# A nanobody against a SnoaL-like protein

The target is a SnoaL-like protein from Geodermatophilus: MTVSEQHDPVAAYGAAWLATDEQDRRALLARAWAPDGVYCDPLDLVTGREALAAHIAATQASLAGGRVEVTGEPTRHHDSALFHWRITDASGATVLTGLDVVQFDDAGRIRRLTGFFDDAPAAS

The starting nanobody is: QVQLQESGGGLVQAGGSLRLSCAASGSISSKYMWGWYRQAPGKQREFVAISPLTRRRIAGSVKGRFTISRDNAKNTVYLQMNSLEPEDTAVYYCNVLQSSKAYWGQGTQVTVSA

The site on the target spans a helix running from Ala54 to Leu63, a loop and strand around Leu43 and Asp44, and a hydrophobic patch of Val95, Leu96 and Phe117 leading into the acidic loop at Asp118 and Asp119. Residues are numbered sequentially along each chain, not by an antibody scheme.

All structures and binding effects described here are computed, not measured. Each mutant is compared with the template, the best design up to that point.

## P52K and L97W

Binder Pro52, in CDR2, rests against target Phe117, and Leu97, in CDR3, against target Ala58, Thr59 and Ser62. The mutant is a far poorer predicted binder, with no reliable placement on the target. Either a charge beside the aromatic ring or a bulky indole against the helix could be responsible.

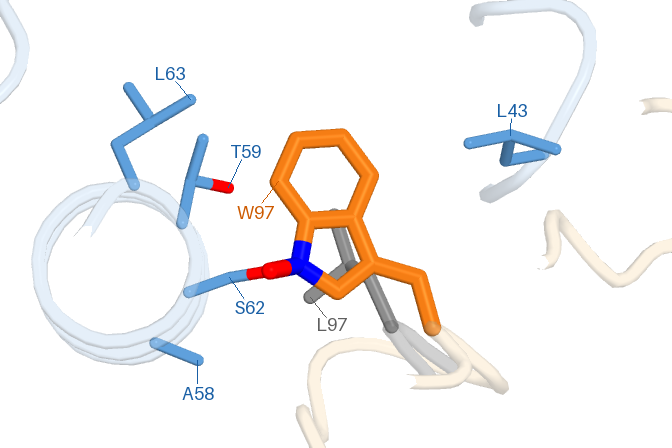
L97W near target Ala58, Thr59 and Ser62, with the old side chain gray, the new one orange and target residues blue. Each close-up shows one of several predicted models, with close polar atoms joined by dashes; the text counts only contacts that most of the models share.

## Y32G

Binder Tyr32, in CDR1, only grazes target Leu43. Replacing it gives a better predicted binder, which becomes the template. Gly32 has no steady contact, and binder Leu53 loses its contact with Leu43, so the contacts do not explain the gain. Glycine may let the loop settle more comfortably.

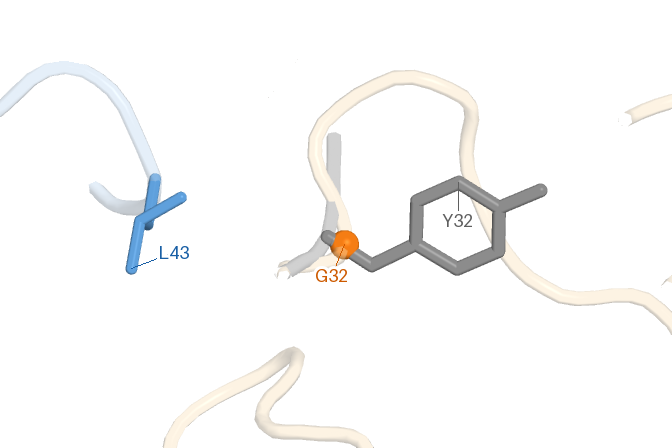
Y32G beside target Leu43.

## S100L

Binder Ser100, in CDR3, hydrogen-bonds to target Asp44 through backbone and side chain, and also to target His55. This mutant is a poorer predicted binder. Leucine touches target Val46, Ala54 and His55 but makes none of those bonds, and the added nonpolar contact apparently cannot repay their loss.

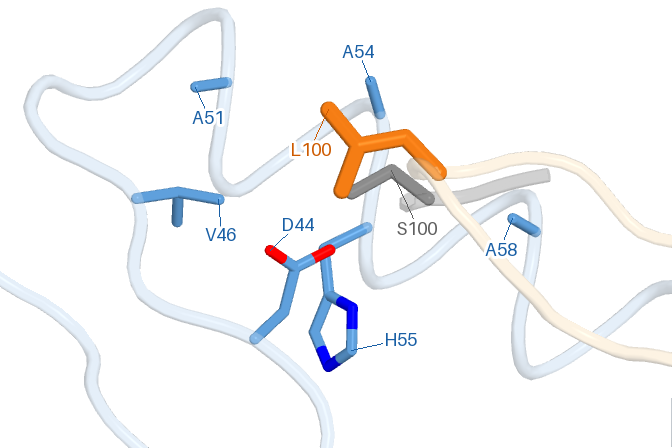
S100L among target Asp44, Val46, Ala54 and His55.

## I50L and L97F

Binder Ile50, in CDR2, lies against target Val95 and Leu96, while Leu97 meets target Ala58 and Thr59. Together the edits yield a poorer predicted binder. Leu50 keeps only Leu96, and Phe97 spreads to target His55 and Ser62. Binder Tyr37 and Ser100 lose hydrogen bonds to target Ser62 and Asp44 respectively, suggesting that the new shapes disturb their neighbors.

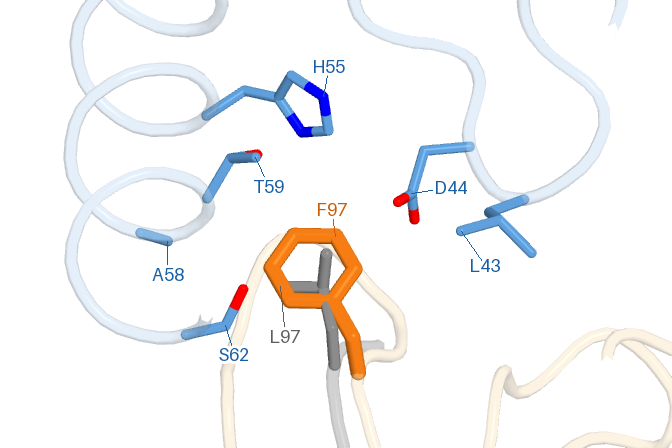
L97F near target His55, Ala58, Thr59 and Ser62.

## R56L and S99R

Binder Arg56, in CDR2, contacts target Ala122, and Ser99, in CDR3, brushes target Asp44. Predicted binding is about the same, and the template stays. Leu56 merely skims target Ala120, while Arg99 forms no salt bridge with Asp44. Both positions seem peripheral.

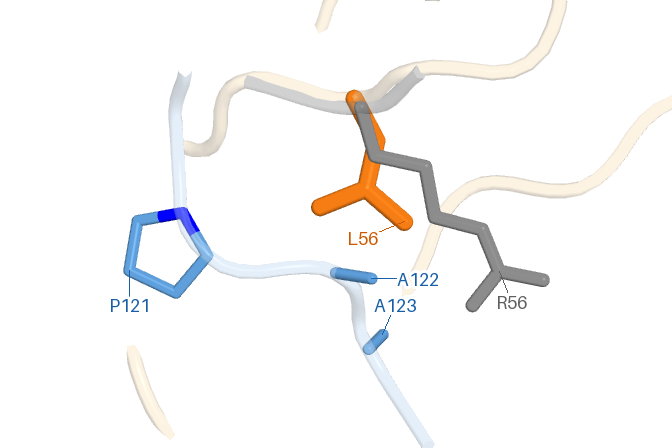
R56L near target Pro121 and Ala122.

## L53D and N95D

Binder Leu53, in CDR2, touches target Pro42, and Asn95, in CDR3, hydrogen-bonds to the backbone of target Ser62. The result is a poorer predicted binder. Asp53 has no lasting contact, and Asp95 bonds to Ser62 but no longer to its backbone. Added negative charge may suit this acidic target badly, even though binder Arg56 gains a salt bridge with target Asp119.

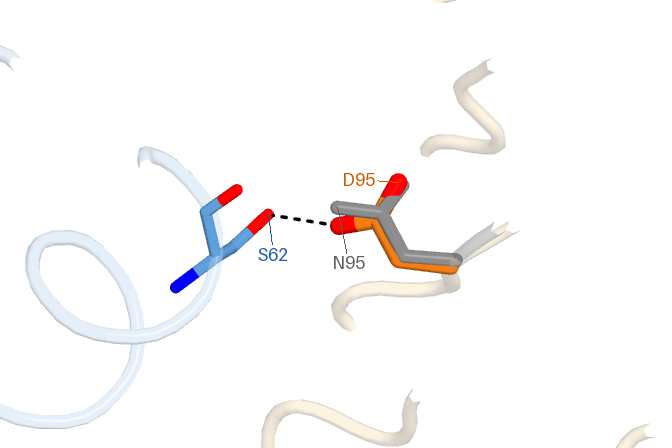
N95D beside target Ser62.

## K31Y and K101V

Binder Lys31, in CDR1, lightly touches target Pro42 and Leu43, and Lys101, in CDR3, is just within reach of target Ala58. The pair makes a poorer predicted binder. Tyr31 and Val101 keep the same faint contacts, which leaves the decline unexplained, although losing positive charge could contribute.

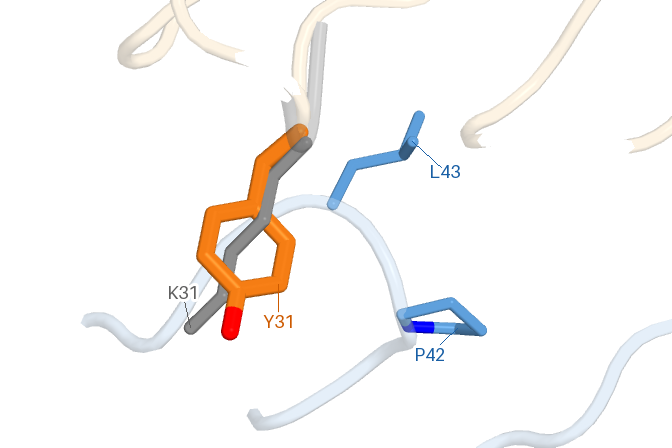
K31Y near target Pro42 and Leu43.

## M33A and S100F

Binder Met33, in CDR1, leans on target Leu43, and Ser100 bonds to target Asp44 and His55. This mutant is a far poorer predicted binder and finds no dependable pose. Alanine probably leaves a gap at Leu43, while phenylalanine puts a large ring where a hydroxyl fits. Their separate costs are unknown.

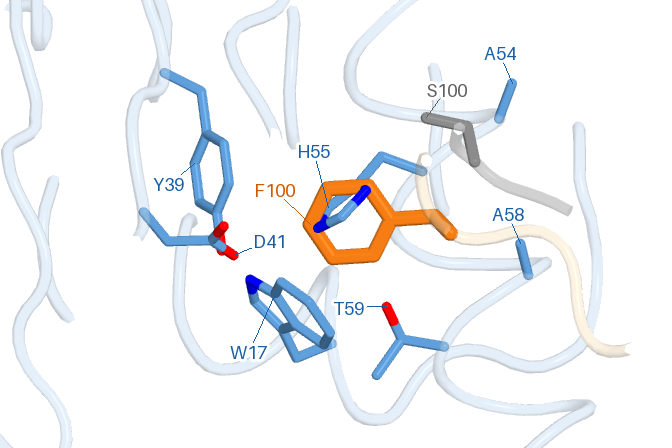
S100F, with the mutant laid onto the template's pose, near target Ala54, His55 and Ala58.

## P52V and S99R

Binder Pro52 sits against target Phe117, and Ser99 grazes target Asp44. The mutant is neither a better nor a poorer predicted binder, so it is not kept. Val52 retains Phe117 and adds target Leu43, while Arg99 stays marginal. A compact nonpolar residue seems able to stand in for the proline.

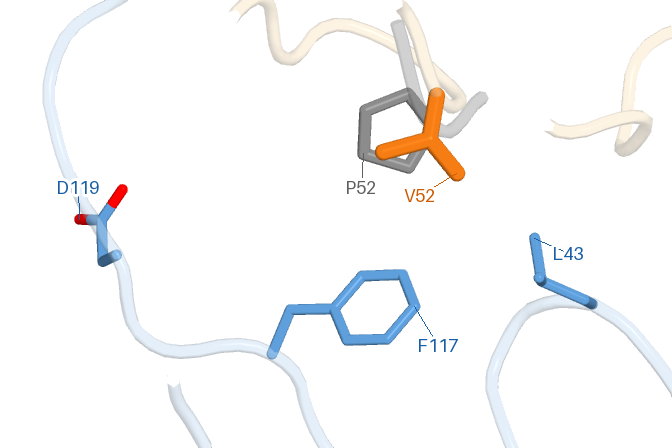
P52V near target Leu43 and Phe117.

## K31R and R55Y

Binder Lys31 skims target Pro42 and Leu43, while Arg55, in CDR2, forms a salt bridge with target Asp119. This mutant is a better predicted binder, and both edits are carried forward.

Arg31 hydrogen-bonds to the Pro42 backbone and lies against Leu43. Tyr55 gives up the salt bridge but covers both Asp119 and target Phe117. The binder's framework contacts also shift, with Tyr37 gaining target Leu63 and Ala64 and Phe47 losing a bond to target Asp89. Arginine's reach and tyrosine's broad face could each help.

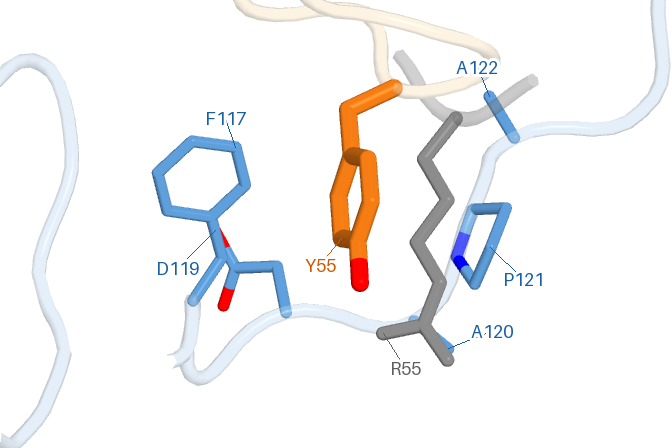
R55Y near target Phe117 and Asp119.

## Y55I and S99R

Binder Tyr55 covers target Phe117 and Asp119, and Ser99 remains at the fringe of target Asp44. The combination is a better predicted binder and becomes the template.

Ile55 keeps the tyrosine's partners, and Arg99 still makes little contact. The notable change is at binder Arg57, in CDR2, which gains hydrogen bonds to the backbone of target Asp118 and Ala120. A smaller residue at 55 may give it room, although neither edit is tested alone.

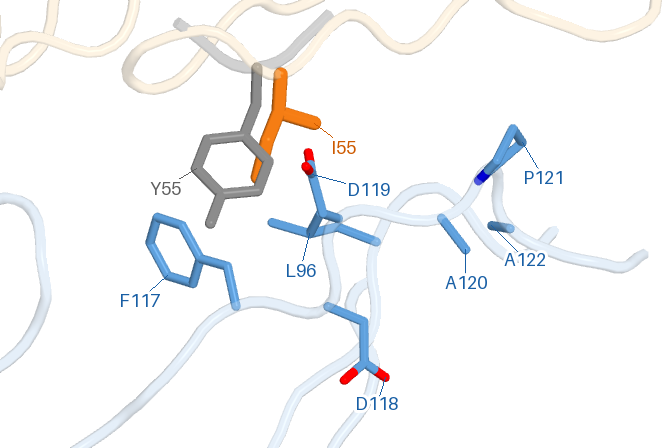
Y55I near target Phe117, Asp118, Asp119 and Ala120.

## R57L and L97R

Binder Arg57 bonds to the backbone of target Val95, Asp118 and Ala120 and lies along Leu96 and Pro121. Binder Leu97 meets target Ala58 and Thr59. The exchange produces a far poorer predicted binder with no trustworthy pose. A leucine side chain cannot donate hydrogen bonds, and arginine brings charge to a largely nonpolar contact, so either edit could be damaging.

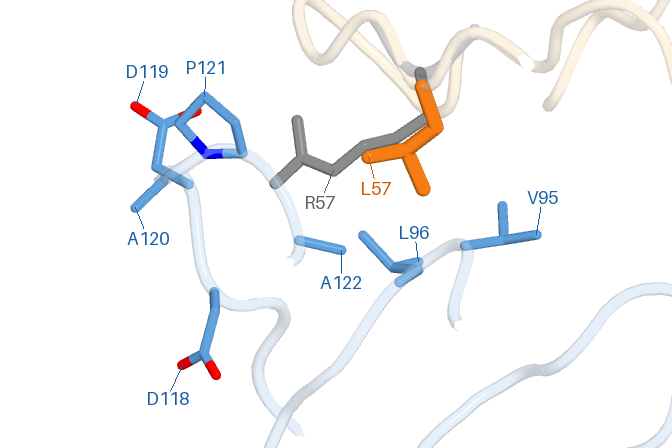
R57L, with the mutant laid onto the template's pose, near target Val95, Asp118, Ala120 and Pro121.

## G32F and L97Q

Binder Gly32 has only a glancing contact with target Leu43, and Leu97 rests on target Ala58 and Thr59. The mutant is a far poorer predicted binder. Phe32 adds no real contact. Gln97 hydrogen-bonds to target Thr59 and Ser62 but leaves Ala58, while binder Leu53 loses target Phe117 and Arg57 loses its bond to target Val95. The new bonds may not repay the cost of burying an amide.

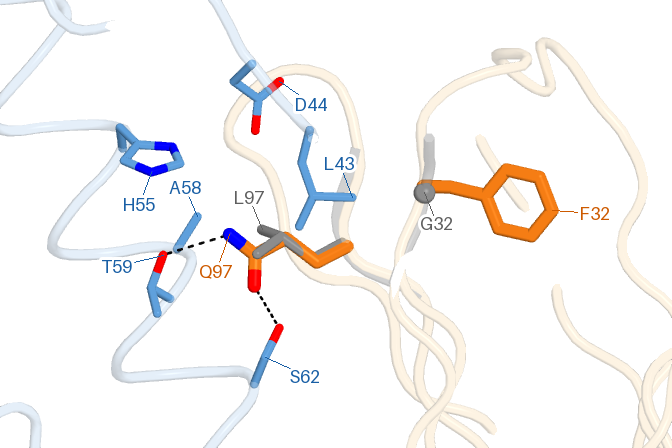
L97Q, made together with G32F, near target Ala58, Thr59 and Ser62.

## P52L and L97Q

Binder Pro52 contacts target Phe117, and Leu97 contacts target Ala58 and Thr59. Here too the result is a far poorer predicted binder. Leu52 touches both Phe117 and target Leu43, and Gln97 bonds to target Thr59 and Ser62. The same losses recur at binder Leu53 and Arg57, which casts suspicion on the shared glutamine without isolating it.

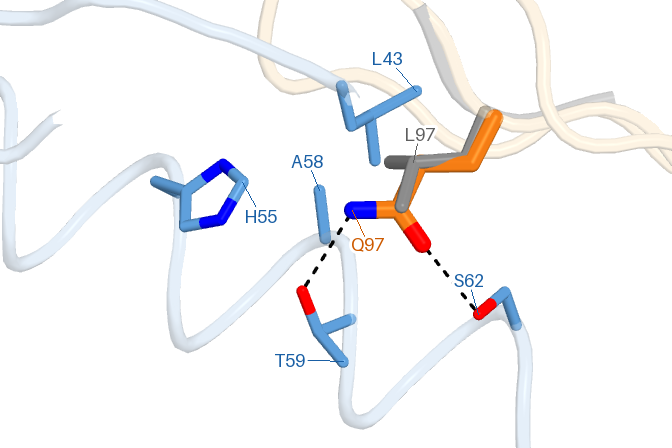
L97Q near target Leu43, Ala58, Thr59 and Ser62.

## K101M

Binder Lys101 scarcely reaches target Ala58. Predicted binding is essentially unchanged, and the template stands. Methionine makes the same slight contact, so this lysine's charge appears dispensable.

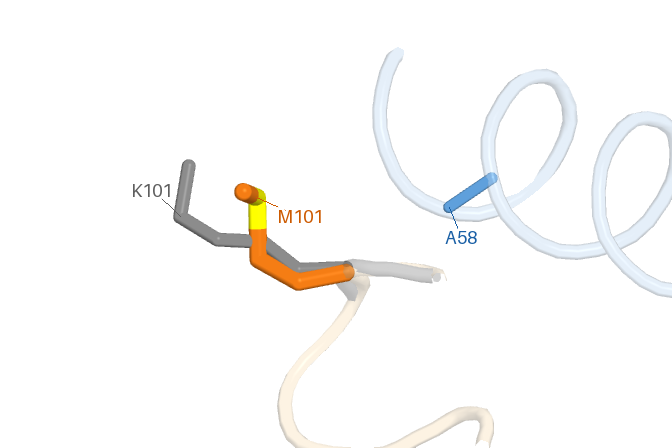
K101M beside target Ala58.

## R57H and S100N

Binder Arg57 ties together the backbone of target Val95, Asp118 and Ala120, while Ser100 bonds to target Asp44 and His55. These edits make a far poorer predicted binder. His57 bonds to target Asp89 instead and seems too short to span the arginine's partners. Asn100 keeps the backbone bond to Asp44 but loses the side-chain one, reaching toward the backbone of target Ala51. Polarity alone appears insufficient without the matching geometry.

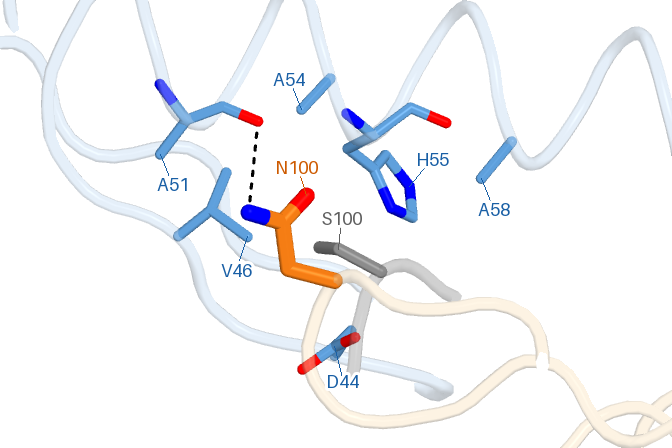
S100N among target Asp44, Val46, Ala51 and His55.

## L97I

Binder Leu97 lies against target Ala58 and Thr59. Its isomer gives a far poorer predicted binder. Ile97 trades Ala58 for target Ser62. Across the interface, binder Leu53 loses target Phe117, and Arg57 loses its bonds to target Asp118 and Ala120. With size and hydrophobicity unchanged, the likely cause is shape: branching closer to the backbone may shift how the whole nanobody sits.

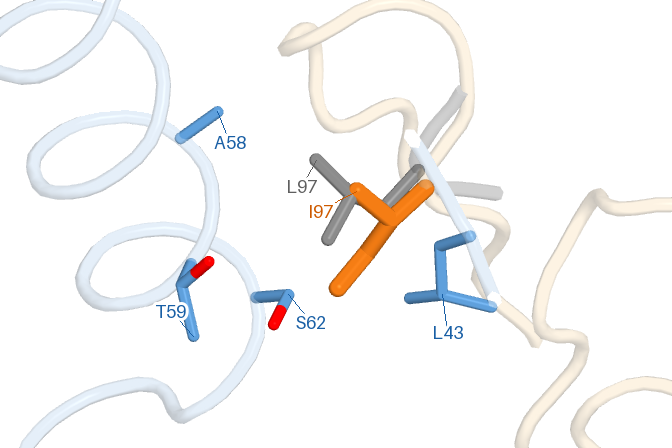
L97I near target Ala58, Thr59 and Ser62.

## K101D

Binder Lys101 makes only passing contact with target Ala58. Reversing its charge gives an equivalent predicted binder, and the edit is not kept. Asp101 is just as detached, consistent with a side chain facing mostly solvent.

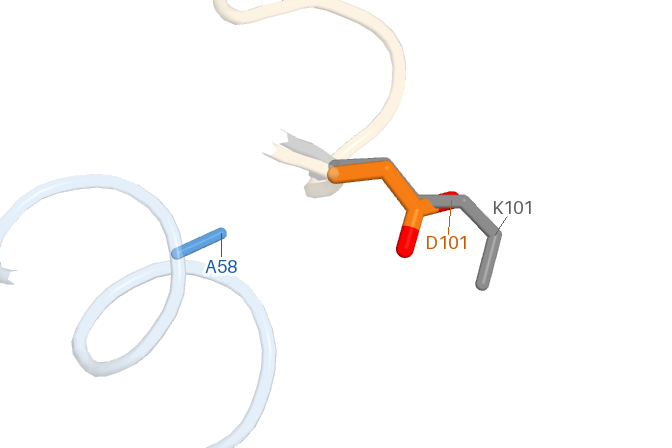
K101D beside target Ala58.

## What the target wants from a binder

The best design carries K31R, Y32G, R55I and S99R. It is a far better predicted binder than the start, with a confidently modelled interface.

Its sequence is: QVQLQESGGGLVQAGGSLRLSCAASGSISSRGMWGWYRQAPGKQREFVAISPLTIRRIAGSVKGRFTISRDNAKNTVYLQMNSLEPEDTAVYYCNVLQRSKAYWGQGTQVTVSA

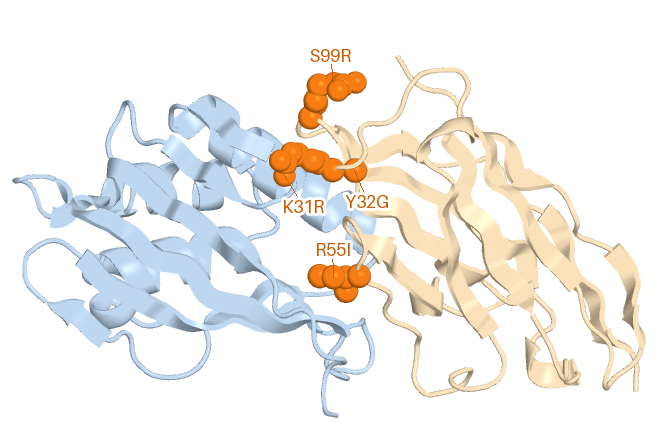
The whole final complex, with the target pale blue, the binder pale orange and side chains that differ from the start as orange spheres.

Along the target's helix, the predictions favor leucine at binder position 97. Every mutant that replaces it fares worse, even the one with isoleucine alone. They also favor the small hydroxyl of binder Ser100 between target Asp44 and His55. Binder Tyr37, Asn95 and Trp104 add hydrogen bonds to the target backbone at Ala61 and Ser62.

Around target Phe117, the predictions favor nonpolar side chains at binder positions 52, 53 and 55, beside an Arg57 that reaches the target backbone. Binder Phe47 and Ile50 cover target Val95. Near target Leu43, the favored CDR1 has Arg31, Gly32 and Met33. Apart from Gly32, support for these choices comes from contacts and paired edits.

Binder positions 56, 99 and 101 appear more tolerant. The predictions argue against bulk at 100, against a new shape or polarity at 97, and against any local gain in contact that costs the hydrogen bonds of binder Arg57 or Ser100.